Mutating a nanobody against a Lysinibacillus acyl carrier protein

Target, the acyl carrier protein: MDNNIYEKILNILQEIRPDINFTSSEGLISNEILDSFDVITIISLIMEEFLIKIDVDDITPEYFDSVTNIVTLVQKNINHG

Starting binder, a 118-residue nanobody: QVQLVESGGGLVQAGGSLRLSCVVSGSISADYIVGWYRQAPGKQRELVAAIYSDGGTEYVDSVKGRFTISKDNAKKTVYLQMNSLKPEDTADYFCNLLIFPEWVELVWGQGTQVTVSS

Residues are numbered sequentially along each chain, without any antibody numbering scheme. The site on the target is largely helical, running from F37 and I40 through I43, S44 and M47 to E48, with an adjoining stretch from K53 to D57. The nanobody meets the helical part with both framework and CDR residues, while its CDR3 lies along target residues 53 to 56.

All structures and outcomes here are computed, so the verdicts reflect predictions and no measured affinity. Each trial is made on the baseline, the best design so far, and compared with it.

Trial 1. V104->W in CDR3 is expected to reduce affinity sharply. The binder's V104 sits among target M47, I54, V56 and I59, and its backbone hydrogen-bonds to that of I54. The mutant cannot be placed reliably on the target, so its contacts are unknown. A hydrophobic hollow that suits valine probably lacks room for an indole ring. The baseline keeps valine.

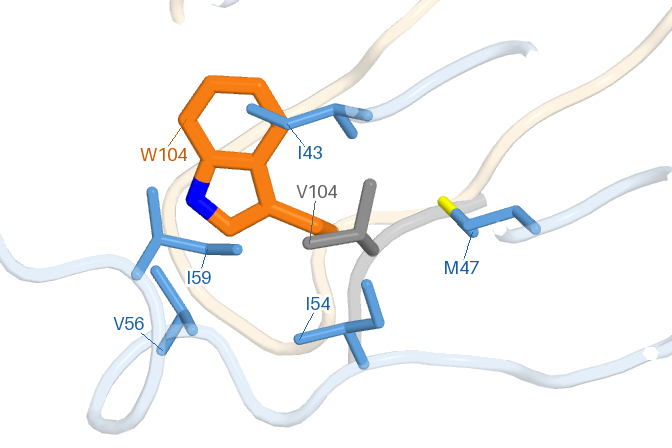
V104->W beside target I43, M47, I54, V56 and I59, with the old side chain gray, the new one orange and target residues blue. Only one of the repeated predictions is pictured each time, with dashes for its possible hydrogen bonds; the text counts only contacts that most of the models share.

Trial 2. With E58->L in CDR2 and E102->H in CDR3, predicted binding is much weaker. In the baseline, E58 hydrogen-bonds to target S36 and rests against F37, while E102 makes a backbone hydrogen bond with target V56. Leucine cannot make the side-chain bond to S36, which may matter, but no dependable complex emerges and neither mutation is tested alone. Both are dropped.

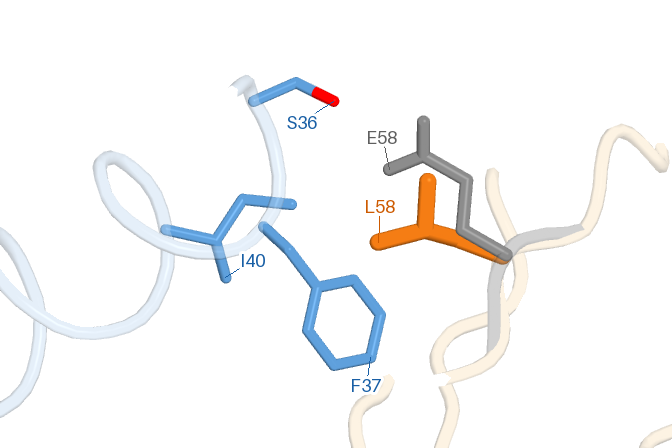
E58->L near target S36, F37 and I40, with the variant overlaid on the earlier design's pose.

Trial 3. L98->D in CDR3 comes out far behind in the prediction. The binder's leucine lies against target I43, and the aspartate version has no trustworthy binding geometry. The likely cost is that a charged group would have to shed water beside a hydrocarbon surface that offers nothing in return. L98 stays.

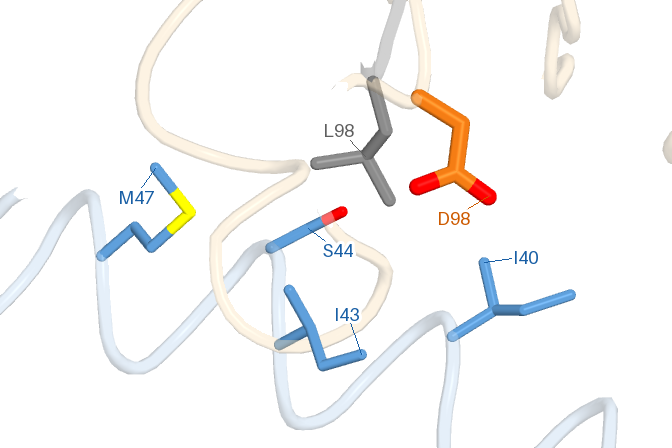
L98->D near target I40, I43, S44 and M47, superimposed on the earlier design's pose.

Trial 4. N96->G, at the base of CDR3, underperforms heavily in silico and is discarded. The binder's N96 hydrogen-bonds to target S44, as does framework Y37. Glycine removes the amide and loosens the backbone, and either could explain why the model no longer settles on a clear pose.

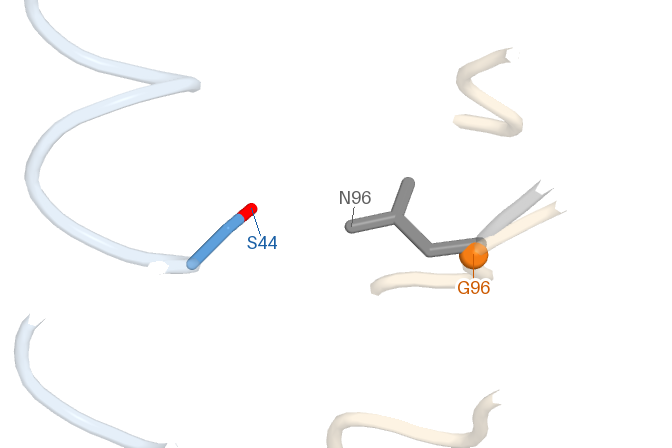
N96->G beside target S44.

Trial 5. L98->Y ranks far lower than the baseline. Tyrosine offers plenty of surface to replace leucine's contact with target I43, yet its placement is too uncertain to interpret. Taken with the aspartate result, this suggests that the spot favors a nonpolar side chain of modest size. Leucine is retained.

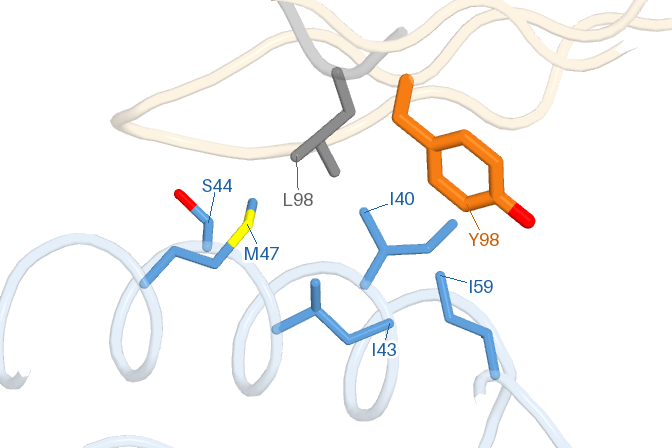
L98->Y with target I40, I43, S44, M47 and I59.

Trial 6. I33->L in CDR1, together with Y59->V in CDR2, gives weaker predicted binding. The binder's I33 contacts target I40, whereas Y59 only grazes target F37. Altered branching at 33 could spoil the fit, or losing the ring at 59 could unsettle the nanobody itself. The modelled complex is too uncertain to say, and neither mutation is kept.

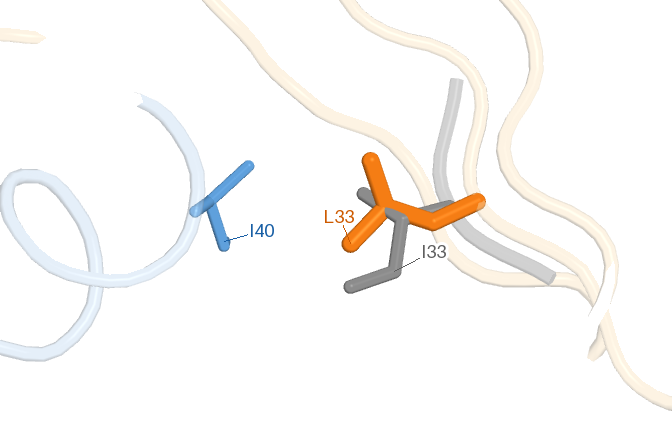
I33->L next to target I40.

Trial 7. E105->A in CDR3 is expected to reduce affinity greatly, so the glutamate remains. The binder's E105 only brushes target M47, and the mutant yields no reliable pose. That faint contact does not explain so large a loss.

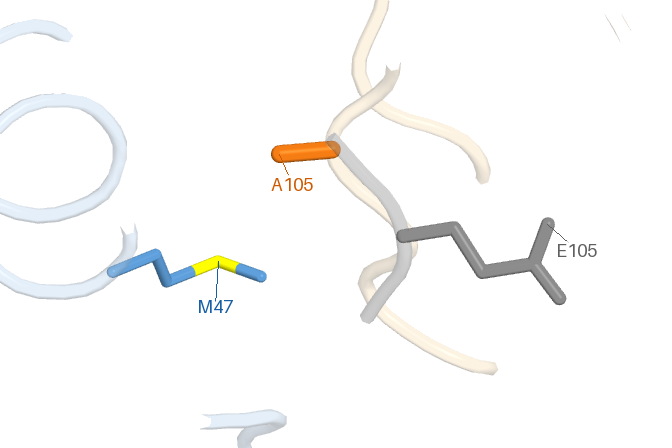
E105->A near target M47, overlaid on the earlier design's pose.

Trial 8. The pair I33->W in CDR1 and Y52->H in CDR2 falls far behind in the prediction. The binder's I33 leans on target I40, and Y52 lies at the fringe of target S36 and I40. Tryptophan may crowd this corner, but without a credible complex its effect cannot be separated from the histidine's. The baseline is unchanged.

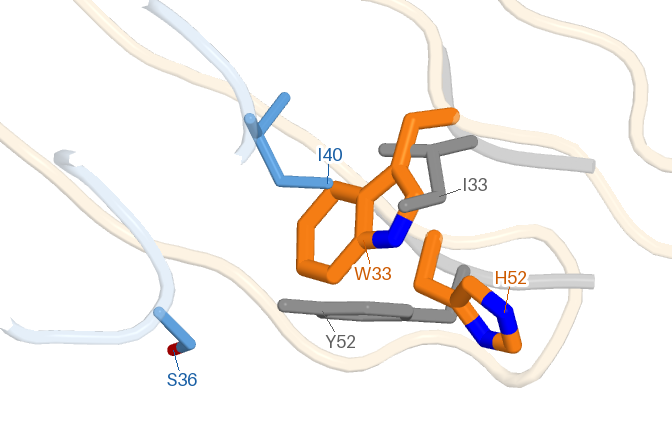
I33->W and Y52->H with target S36 and I40.

Trial 9. For F100->L in CDR3, predicted binding is far weaker. The binder's phenylalanine makes only marginal contact with target V56, and the leucine version is not positioned with any confidence. The contacts offer little explanation, though the ring might help support the loop's shape. F100 is kept.

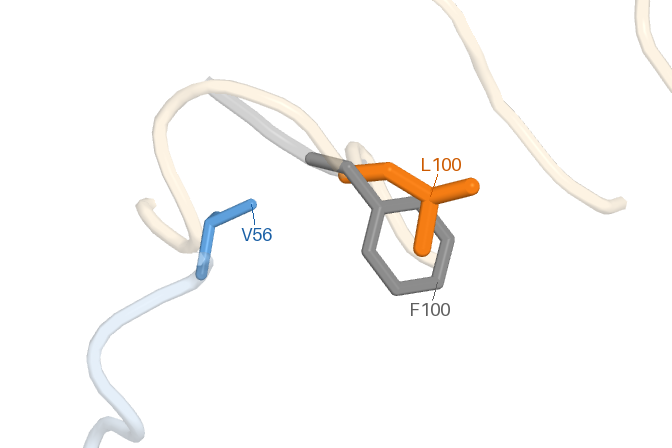
F100->L near target V56, superimposed on the earlier design's pose.

Trial 10. E102->K is expected to enhance affinity. The binder's glutamate holds target V56 through a backbone hydrogen bond. Lysine preserves that bond, lies against target D55, and forms salt bridges with both D55 and D57. Reversing the charge beside two aspartates probably turns repulsion into attraction, enough to outweigh the loss of binder V104's contact with target I59. K102 enters the baseline.

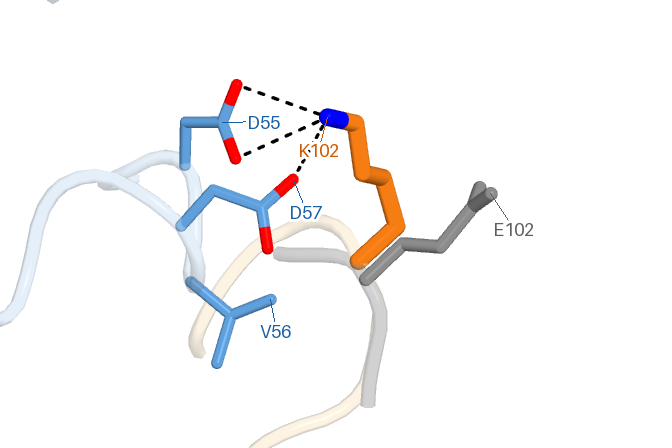
E102->K with target D55, V56 and D57.

Trial 11. Combining N96->F and L106->E, both in CDR3, produces a design that ranks much lower. In the baseline, N96 bonds to target S44, and L106 covers target S44, M47 and E48. Phenylalanine cannot replace the amide's hydrogen bond, and glutamate would bring a negative charge close to E48. Either could be responsible, and there is no firm pose to check them against. Neither is carried forward.

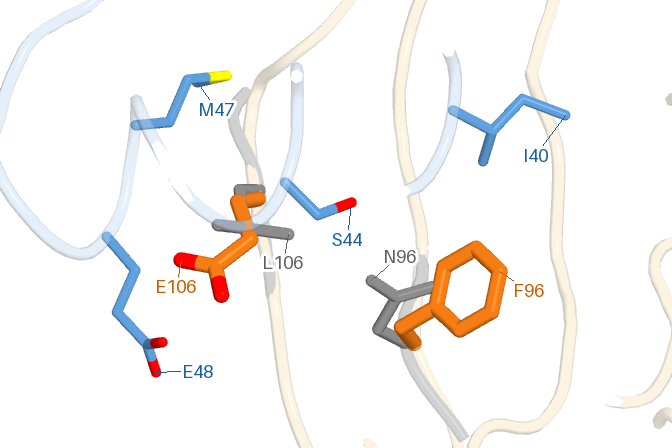
L106->E and N96->F near target I40, S44, M47 and E48, overlaid on the earlier design's pose.

Trial 12. W103->Y with L106->K, again in CDR3, underperforms by a wide margin in silico. The binder's W103 lies along target K53, I54 and D55, and the mutant's own contacts cannot be established. Lysine at 106 might seem a good partner for target E48, but it gives up leucine's nonpolar contact with M47. Both charges at 106 have now fared poorly, although each comes with a second mutation that could be the cause. The pair is set aside.

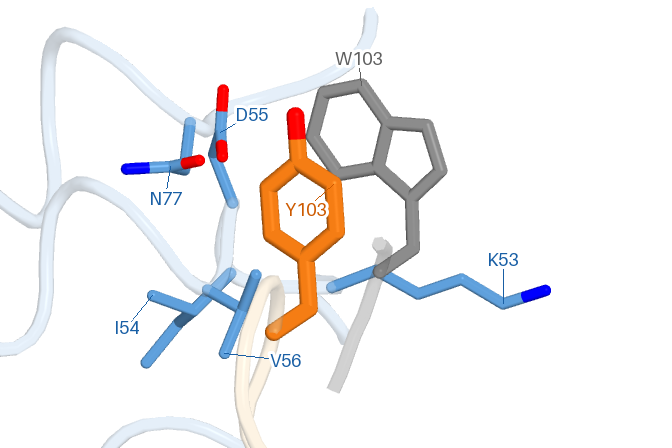
W103->Y near target K53, I54, D55, V56 and N77, superimposed on the earlier design's pose.

Trial 13. S29->D in CDR1 plus W103->M in CDR3 comes out ahead in the prediction. Binder position 29 has no persistent contact with the target before or after. Methionine at 103 touches the same target residues as tryptophan, K53, I54 and D55, so an aromatic ring is apparently unnecessary here. A flexible chain may settle more easily along this stretch, but the contacts do not show why the design improves or which mutation is responsible. Both join the baseline.

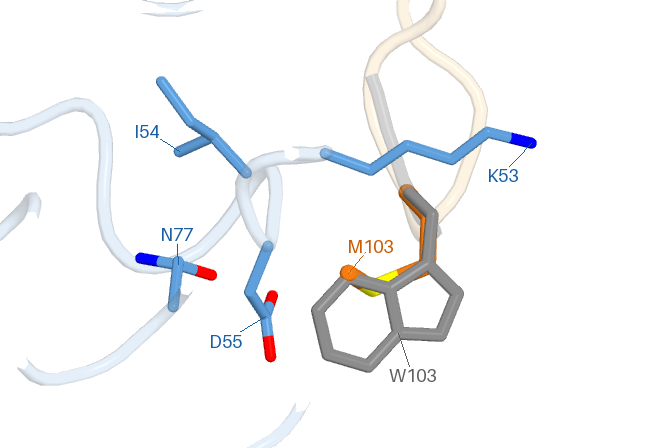
W103->M with target K53, I54, D55 and N77.

Trial 14. P101->G in CDR3 outperforms the baseline in silico and is adopted. Proline and glycine alike only skim target V56. Elsewhere, binder F100 loses contact with target I59, and binder K102 no longer lies closely against target D55, though its salt bridges persist. No new contact accounts for the gain. One possibility is that glycine lets the loop take a less strained shape.

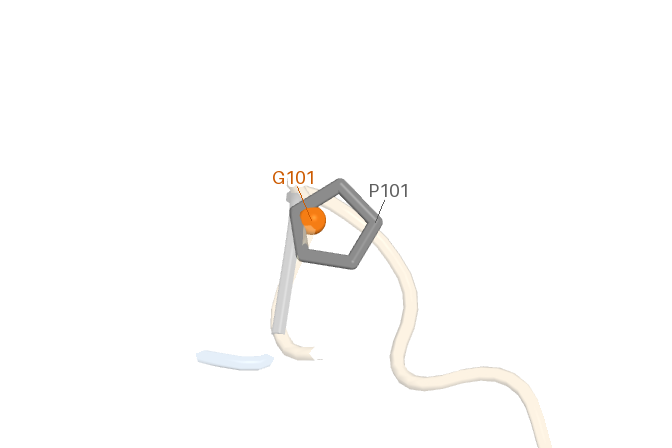
P101->G, with no target residue close enough to be drawn.

Trial 15. With Y52->L in CDR2 and F100->K in CDR3, predicted binding drops steeply. By now the binder's F100 rests against target V56, while Y52 still lightly touches target S36 and I40. Neither replacement keeps a steady contact. Binder L47 gains contact with target T41, but binder Y37, M103 and V104 lose their packing against target T41, H80 and I54, respectively. These scattered changes suggest that the interface shifts. Losing the ring at 100 would fit the earlier leucine result, though Y52->L may contribute too. Both are rejected.

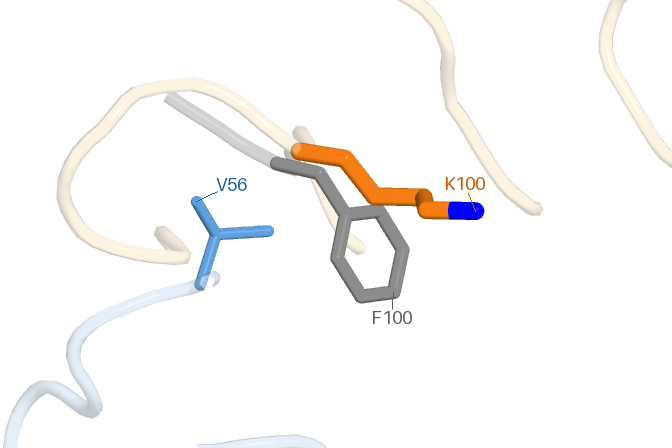
F100->K near target V56.

Trial 16. I33->V and L98->Y together rank far lower. The shorter valine at binder position 33 hardly reaches target I40. Tyrosine at 98 trades leucine's contact with target I43 for contacts with I40 and S44, plus a hydrogen bond to the I40 backbone. Meanwhile, binder Y37 and N96 both lose their hydrogen bonds to target S44, and Y37 loses contact with T41. The bulky ring plausibly disrupts this polar arrangement, consistent with its poor showing alone in trial 5. The baseline stands.

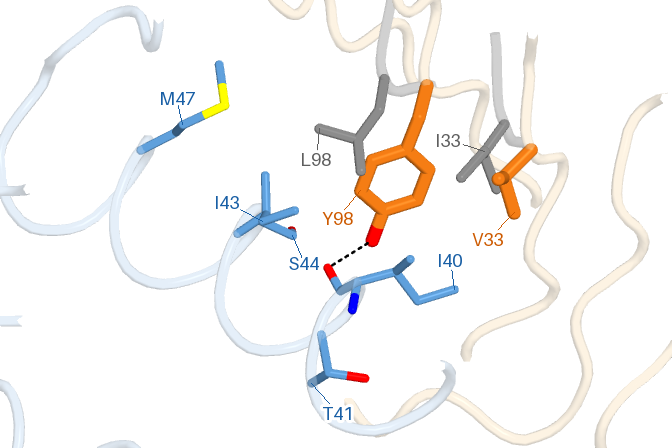
L98->Y and I33->V with target I40, T41, I43, S44 and M47.

The best design overall is the one from trial 14, carrying S29->D, P101->G, E102->K and W103->M. It ranks far higher than the starting nanobody, and its interface is predicted with confidence.

Final sequence: QVQLVESGGGLVQAGGSLRLSCVVSGSIDADYIVGWYRQAPGKQRELVAAIYSDGGTEYVDSVKGRFTISKDNAKKTVYLQMNSLKPEDTADYFCNLLIFGKMVELVWGQGTQVTVSS

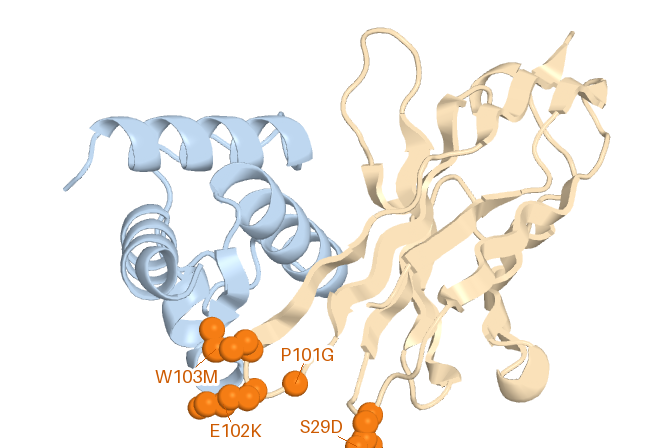
The whole final complex, with the target pale blue, the binder pale orange and side chains that differ from the start shown as orange spheres.

On the target's helical face, the predictions favor modest aliphatic side chains: binder I33 and L47 against target I40, L98 against I43, and V104 and L106 around M47. The evidence is clearest for L98 and V104, which are each mutated alone. Polar contacts complete this face, with binder Y37 and N96 bonding to target S44, E58 to S36, and R45 and W108 to E48. Of these binder residues, only N96 is tested in isolation.

Along target residues 53 to 57, the predictions favor backbone hydrogen bonds from binder positions 102 and 104, and a lysine at 102 to pair with target D55 and D57. They also favor phenylalanine at 100, glycine at 101 and glutamate at 105, while methionine is compatible with 103. They argue against bulky rings at 98 or 104, aspartate at 98, loss of the amide at 96 and, more tentatively, either charge at 106.